# Binding a strand-and-loop patch on histidinol-phosphate aminotransferase

The binder covers a patch of bacterial histidinol-phosphate aminotransferase built around a β-strand and its neighbouring loops. Proline, valine and leucine give the patch a nonpolar centre, while charged side chains and exposed backbone line its rim.

Target sequence: MTRFRPAIDSLRAYAPGEQPPDGVDVVKLNTNENPYPPSPRALAALAAIDAESLRRYPQPLAGTFRRSAAEVLGVDPEWILVGNGSDDLLTMLFRAVTGAGRAVAYPAPTYVLYRTLAAIQGAPVLEAPFDEDYTLPVDALADSGAALTIVANPNSPSGTAATTEQLARLADRAAGVVAVDEAYVAFADGSALDLVRGNDRVIVLRTLSKSHGLAGLRLGFGIAHPDLLSGLAKVKDSYNVDAVAAAVGAAAVRDVAYTRETVERIRRTRARLGRALADRGFRIWPSQANFVLARPADGDARRLYHGLRERGVLVRYFAEPGLADKLRITVGTEQETTRLLSALADLTP

Starting minibinder sequence: GEDEEEREEREREEEEDAGDLKGTIKFLKQFPKLKYNRKQNLLFIEKGLKDLEEKHKDSDNEELKKLLKEAQKKLKKAKEQYKKDKDDDDDDDD

The two are predicted to dock like this:
């Protein structure tokens, strides 16, 4: 008997974005981290964690966070399921919805985890290609026959977002569960949240990683009709959200003013970055995220990636067909953006 | 012998599996357009259909039997297309 299922033998391990050595001063714009610290209220909650909270098992549904998120979003807490990052919600969705006779569909290129989770489940996959403008391929997705359709919106790596009308058409026509992965939605002009209220097969996924500067906390949640969430709850780990995450996350989501302020700073810097790149001949895709997808005029994104890296600036390069002529650039602070643009000026006279 | 609770459970399972078969049939209609994951998709679908055939081998549900036959026919066609395409070209998934 082999040690692993055949599906595992064919998988490649996740290749994370480059992590610089400890103590090296770099401008890190390659993994879409928020350039600003978490809310001061979240940091105060972290400092207030007591021994009793740590020695006891946490609330199984992360009720403290769940109620805070529900209040801020204006939904009943029963419409929220909390996870150890939004990837935990993705894992629950794939476990509960997909399998050998239950396919998954999503547009491509997109978040690489979807393909991995499908392979782990032994689920057939339909990847519906985006066009050059990254327009959501509604017909191909809706006609796929998939038990699970996933749309990252805004999409990574493109930064683009589908319209509410396109998402509604997809949700109305798809026979299975439709998941809208809203990891970057805080930086967008709108969301799919209203679709959840009108369709009990729609789930929206959210995270505190980007909007709240809490990537290290591993906290996310799904918003859906309680009947859909009850199925996901059957496959979740018993205590998937630790007590520290629940308390810190509750404080973070309640600090709406701080989140709004840092998000607006990022959106303004995004606009500056986009204009500066366009002025240098880059093609820019319209971004509703905290990053920009950009193609240099000569198409030689690999040279720019290496040249920026030599100058202490990390951006994301993808060697895959369809992406190899592009860079995904995280939106940092104004100072980080100035350092990026200065380094880029040396490489693109 | 089947009581009411057992009948309701069987009918629910048959309805759910019929829905899954309809999805599989639609997926297989897309197979000629698929560029990636073609071999893996066929293996997963074949396993799923084999499991459903065994699960429902004694069923008297005519819609379910029709869907199973249609799905098997489309799977056979997709497998033939895959072999033909592999003989003519390299399979990027292999």
């Amino acid at each position: 008997m082999t040690r692993f299922r055949p599906a595992i033998d064919s998988l490649r391990a996740y290749a994370p974005g480059e992590q610089p050595p400890d103590g090296v001063d770099v401008v890190k714009l390659n993994t879409n981290e928020n350039p600003y610290p978490p809310s001061p209220r979240a940091l105060a909650a972290l400092a207030a964690i007591d021994a009793e909270s740590l020695r006891r098992y946490p609330q199984p549904l992360a009720g403290t966070f769940r109620r805070s998120a529900a209040e801020v979003l204006g939904v009943d807490p029963e419409w929220i399921l909390v996870g150890n990052g939004s990837d935990d919600l993705l894992t629950m969705l794939f476990r509960a919805v997909t399998g050998a006779g239950r396919a998954v569909a999503y547009p491509a290129p997109t978040y690489v985890l979807y393909r991995t989770l499908a392979a782990i489940q032994g689920a057939p996959v339909l990847e519906a290609p985006f066009d050059e403008d990254y327009t959501l391929p509604v017909d191909a997705l809706a006609d796929s026959g998939a038990a699970l359709t996933i749309v990252a919106n805004p999409n990574s790596p493109s930064g683009t977002a589908a319209t509410t009308e396109q998402l509604a058409r997809l949700a109305d026509r798809a026979a299975g569960v439709v998941a809208v992965d809203e990891a970057y939605v805080a930086f967008a002009d709108g969301s799919a949240l209203d679709l959840v209220r009108g369709n009990d097969r729609v789930i929206v996924l959210r995270t505190l990683s980007k909007s709240h500067g809490l990537a290290g906390l591993r906290l996310g949640f799904g918003i859906a009709h309680p009947d859909l969430l009850s199925g996901l709850a059957k496959v979740k780990d018993s205590y998937n959200v630790d007590a520290v995450a629940a308390a810190v996350g509750a404080a973070a989501v309640r600090d709406v003013a701080y989140t709004r302020e840092t998000v607006e700073r990022i959106r303004r810097t995004r606009a500056r970055l986009g204009r500066a790149l366009a002025d240098r001949g880059f093609r820019i895709w319209p971004s509703q995220a905290n990053f920009v997808l950009a193609r240099p005029a000569d198409g030689d994104a690999r040279r720019l990636y290496h040249g920026l890296r030599e100058r202490g600036v990390l951006v994301r390069y993808f060697a895959e067909p369809g992406l190899a002529d592009k860079l995904r650039i995280t939106v940092g602070t104004e100072q980080e953006t100035t350092r990026l643009l200065s380094a880029l000026a040396d490489l693109t006279p | 012998g089947e009581d009411e609770e057992e009948r309701e459970e069987r009918e629910r399972e048959e309805e759910e599996d019929a829905g899954d078969l309809k999805g599989t049939i639609k997926f297989l209609k897309q197979f000629p357009k698929l560029k990636y994951n073609r071999k893996q998709n066929l293996l997963f679908i074949e396993k799923g259909l084999k499991d459903l055939e065994e699960k429902h081998k004694d069923s008297d549900n005519e819609e379910l039997k029709k869907l199973l036959k249609e799905a098997q026919k489309k799977l056979k066609k997709a497998k033939e297309q895959y072999k033909k395409d592999k003989d003519d070209d390299d399979d990027d998934d292999d």

All structures and effects on binding described here come from computer predictions, not measurements. The helical binder has 94 residues, so every residue numbered 100 or above belongs to the target. Each mutant is made from, and compared with, the best design so far, called the template.

## Two helices over the central strand

The first mutant combines N41D and G48A, and the modelled interaction gets much weaker. In the template, N41 on helix 2 rests against P124 and hydrogen-bonds to the backbone of V125, while G48 grazes A100 and G101. Aspartate lacks asparagine's side-chain hydrogen-bond donor, and alanine may crowd the loop. Both ideas are inferences, since the mutant cannot be placed reliably on the target.

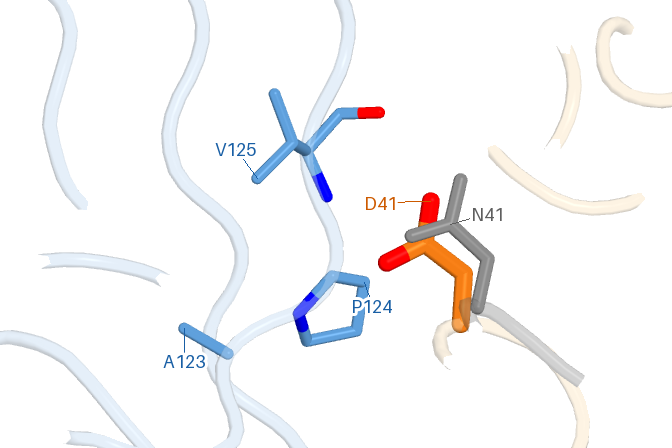
N41D is overlaid on the template pose near P124 and V125, with the old side chain gray, the new one orange and target residues blue. The close-ups each come from a single predicted structure, whose polar contacts are dashed; only those that persist from model to model count as bonds in the text.

Pairing K26V with N41D also weakens the modelled interaction greatly. K26 on helix 1 lies against D143 and G145, and valine has neither its reach nor its charge. No dependable pose emerges, and the shared N41D leaves valine's own effect unknown.

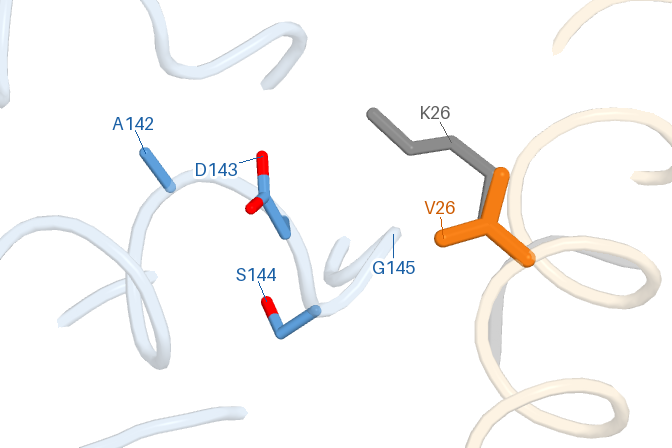
K26V is overlaid on the template pose beside the target loop from A142 to G145.

With F27L and N41T, the predicted interaction falls sharply. F27 on helix 1 spans A103, P124, V125 and L126. Leucine offers less surface, and threonine may be too short to reach the V125 backbone, though the mutant's placement is uncertain.

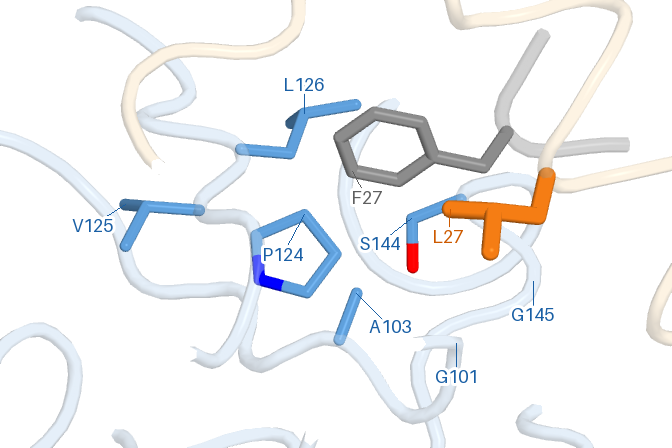
F27L is shown with A103, P124, V125 and L126.

F27I with F44W gives a far weaker modelled interaction and no trustworthy pose. F44 on helix 2 normally covers G122, A123 and P124. Tryptophan adds bulk against this loop while isoleucine removes the flat ring at 27, so either could spoil the fit.

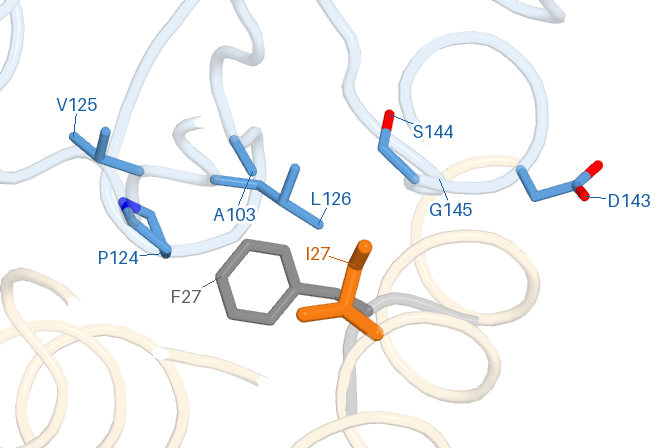
F27I is laid onto the template pose near A103, P124 and L126.

The triple mutant D20Q, Q40M and F44S is likewise predicted to interact much more weakly. D20 on helix 1 forms a salt bridge with R102, which neutral glutamine cannot keep. Q40 only brushes A119, and serine puts a polar group where F44 meets nonpolar surface. The new contacts cannot be read with confidence.

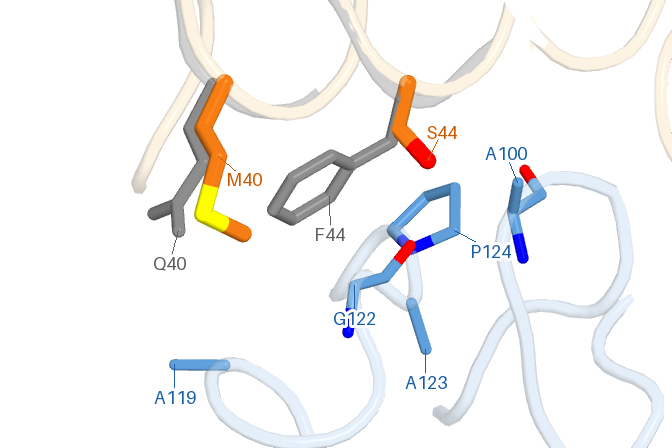
F44S and Q40M are overlaid on the template pose near A119, G122 and P124.

K26R together with F44A makes the modelled interaction much stronger. Arginine stays against G145 and trades the D143 contact for a hydrogen bond to the backbone of A142. Alanine keeps P124 but releases G122 and A123. Elsewhere, F27 gains a backbone-to-backbone hydrogen bond with S144, and K47 reaches A100, suggesting that the helices settle better without the bulky ring. This mutant becomes the template.

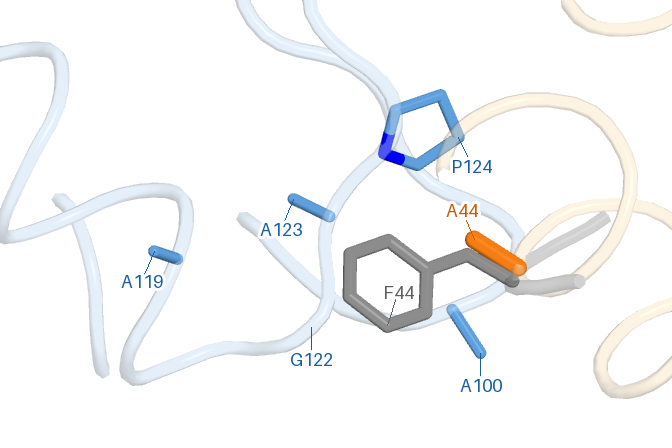
F44A is shown with A100, G122, A123 and P124.

## The binder loop and the rim of the patch

Adding Q30N, Y36K and N37W leaves the modelled interaction far weaker, with no reliable pose. In the template, Q30 on helix 1 touches L126; in the following loop, Y36 has no steady partner and N37 skims V125. A new charge and a large ring may disturb that loop, but the contacts do not identify a cause.

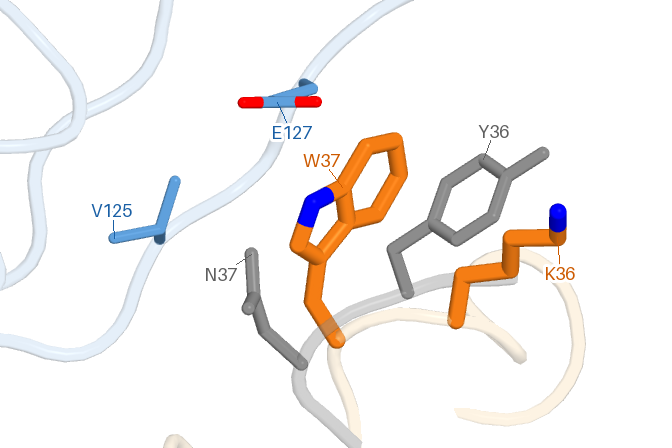
N37W and Y36K are laid onto the template pose beside V125 and E127.

A large drop in predicted strength follows F27Y, A44K and K47V. Tyrosine brings a hydroxyl into the nonpolar surroundings of F27, lysine puts a long charged chain by P124, and valine shortens the side chain that reaches A100. Any of these could matter, and the resulting pose is too uncertain to tell.

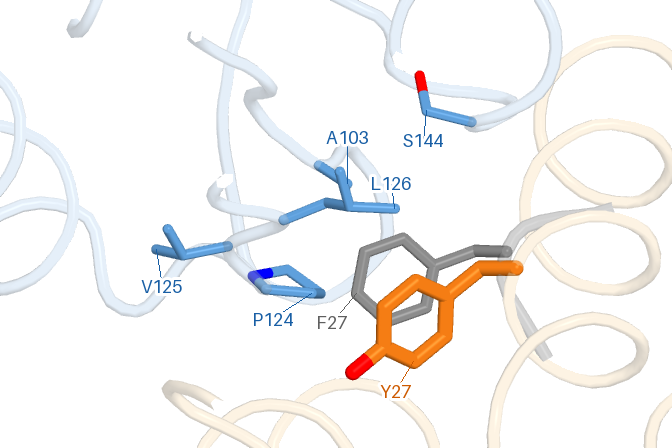
F27Y is overlaid on the template pose among A103, P124, L126 and S144.

D20E and R26H weaken the modelled interaction severely, again without a credible pose. Glutamate keeps the charge, but its extra carbon may misalign the salt bridge to R102. Histidine probably cannot match arginine's reach to the A142 backbone.

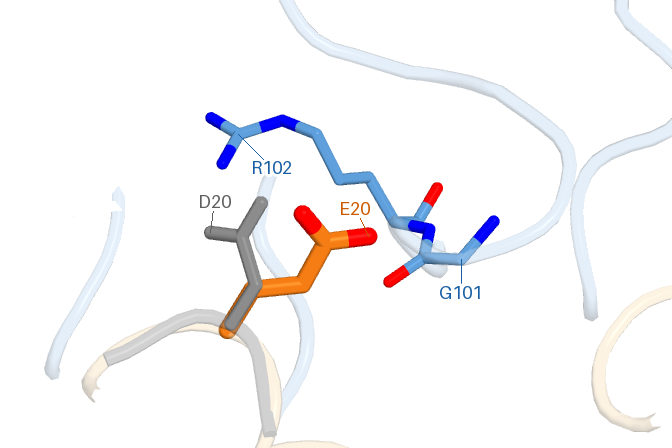
D20E is laid onto the template pose next to G101 and R102.

With G23N and D87G, the modelled interaction is essentially unchanged. On helix 1, asparagine turns glycine's glancing approach to S144 and G145 into firmer contact with G145, without evident benefit. Position 87 on helix 3 has no steady target contact either way. Neither mutation is kept.

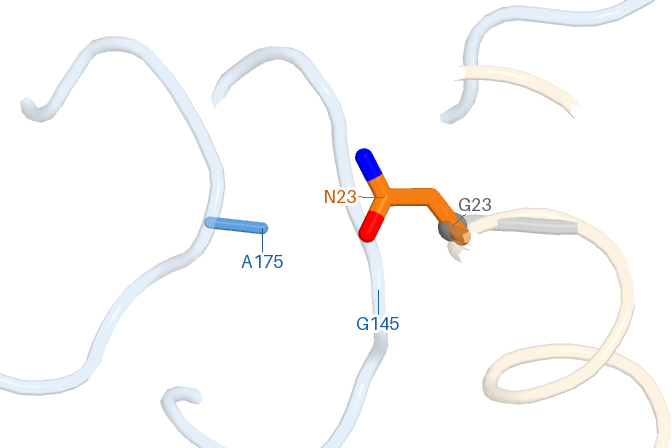
G23N is shown beside G145 and A175.

The mutant carrying D20N and T24S has a much weaker modelled interaction. Asparagine still touches R102, but a hydrogen bond replaces the salt bridge, and the backbone bond between F27 and S144 disappears. Serine grazes G101 just as threonine does. Because asparagine nearly matches aspartate in shape, the lost charge is a plausible cause, although T24S cannot be excluded.

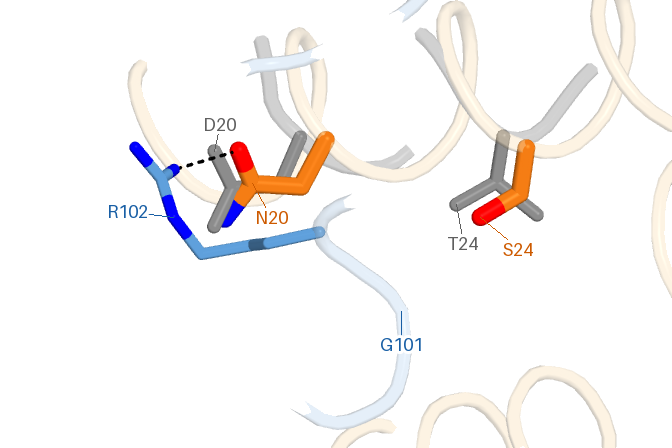
D20N and T24S are shown with G101 and R102.

A44F plus Q72K makes the predicted interaction far weaker. The restored ring regains G122 and A123, yet K47 loses A100. Position 72 on helix 3 makes no steady contact before or after, so the result points toward a preference for a small residue at 44. A side chain can touch more of the target while apparently holding its neighbours away.

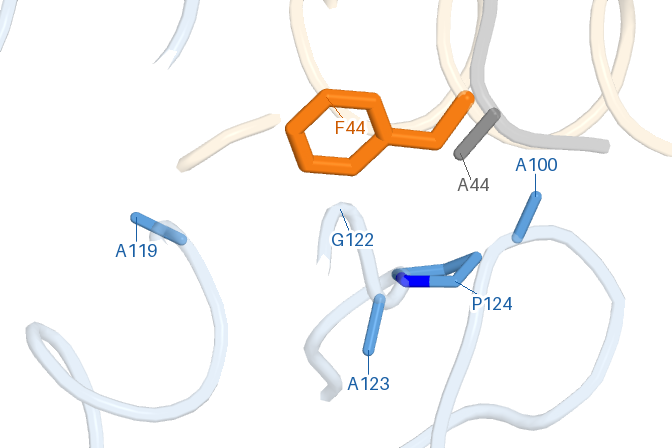
A44F is shown with A100, G122, A123 and P124.

## Along the strand and its flanking loops

Q30N, F31A and L34Q together strengthen the modelled interaction. The shorter amide at 30 keeps L126 and adds a hydrogen bond to the backbone of D143, while R26 loses its bond to A142. In the loop, Q34 touches L126 as leucine does, and Y36 now lies against R115, V125 and E127. Position 31 has no steady target contact, but removing its ring may let the loop rearrange. The credit cannot be divided, and all three mutations enter the template.

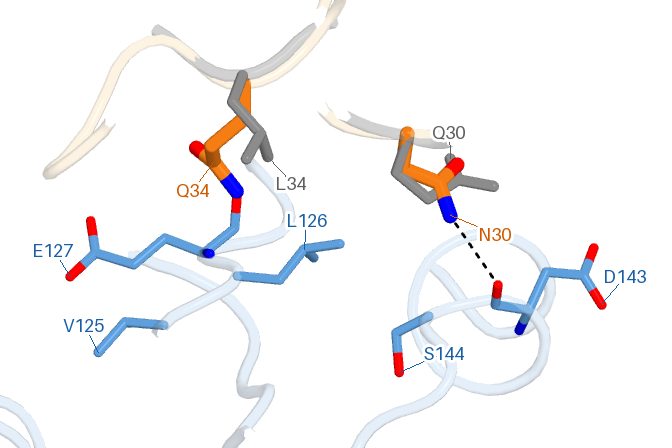
Q30N and L34Q are shown near V125, L126, E127 and D143.

On this template, N37W with L43E gives a much weaker modelled interaction and no dependable pose. N37 only skims A123 and V125, so tryptophan may need room that the loop cannot spare. L43 has no steady target contact, but glutamate there could unsettle the binder's own packing.

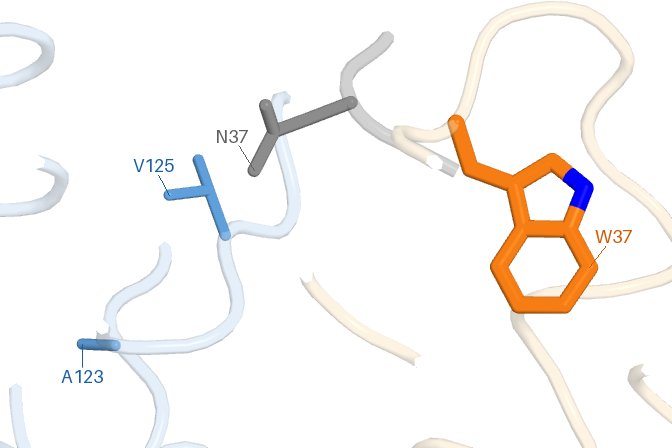
N37W is overlaid on the template pose beside A123 and V125.

Combining G23N, N37W and K77E weakens the modelled interaction, though less drastically. Tryptophan contacts R115, V125 and E127 and hydrogen-bonds to E127, while Y36 loses V125 and E127. The two rings appear to compete for one surface. N23 again meets G145, and position 77 on helix 3 remains without a steady partner.

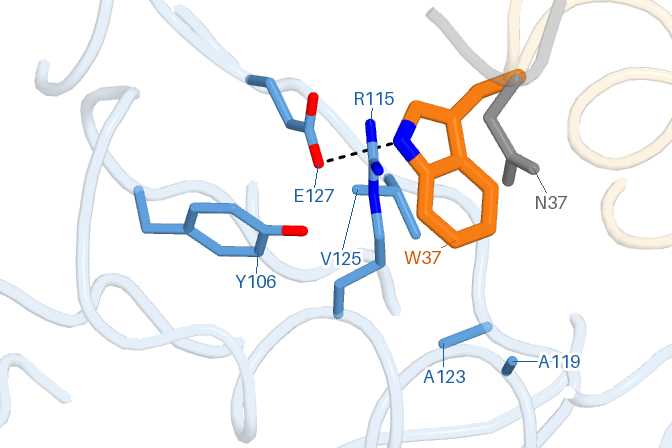
N37W is shown with R115, V125 and E127.

With D20Q, N30S and Q34H, the modelled interaction becomes far weaker and the binder shifts. Residue 20 leaves R102 for G145 and A147, serine loses both L126 and the D143 hydrogen bond, and histidine gives up L126 and merely brushes A140. N41 also loses its packing against V125. Removing several anchors at once probably lets the binder slide.

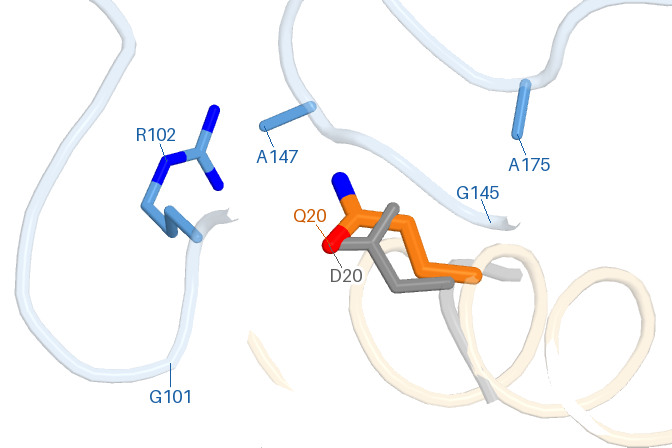
D20Q is shown near R102, G145 and A147, with the template laid onto the mutant's pose.

## The whole interface

The best design carries K26R, Q30N, F31A, L34Q and F44A, and its modelled interaction is much stronger than that of the starting design.

Final sequence: GEDEEEREEREREEEEDAGDLKGTIRFLKNAPKQKYNRKQNLLAIEKGLKDLEEKHKDSDNEELKKLLKEAQKKLKKAKEQYKKDKDDDDDDDD

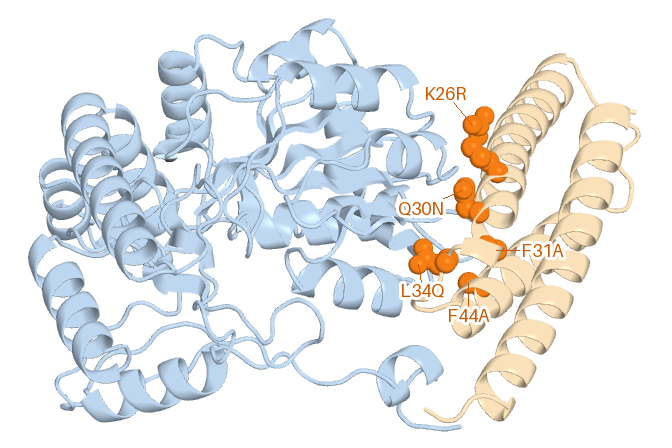
The final complex has the target in pale blue and the binder in pale orange, with side chains that differ from the start as orange spheres.

The predictions favor a binder that covers the nonpolar centre with phenylalanine at 27 and meets P124 with a small alanine at 44 beside I45. Around that core, they favor polar groups of suitable length: aspartate at 20 for the R102 salt bridge, and asparagines at 30 and 41 for the backbones of D143 and V125. R26 lies along the loop from D143 to G145, Q34 touches L126, K47 reaches A100, and Y36 covers R115, V125 and E127.

Changes to avoid include neutralizing or lengthening D20, replacing F27 or N41, adding bulk at 44, and placing tryptophan at 37 beside Y36. Every mutant carries more than one mutation, so these single-position preferences remain inferences from the predicted behaviour of combinations.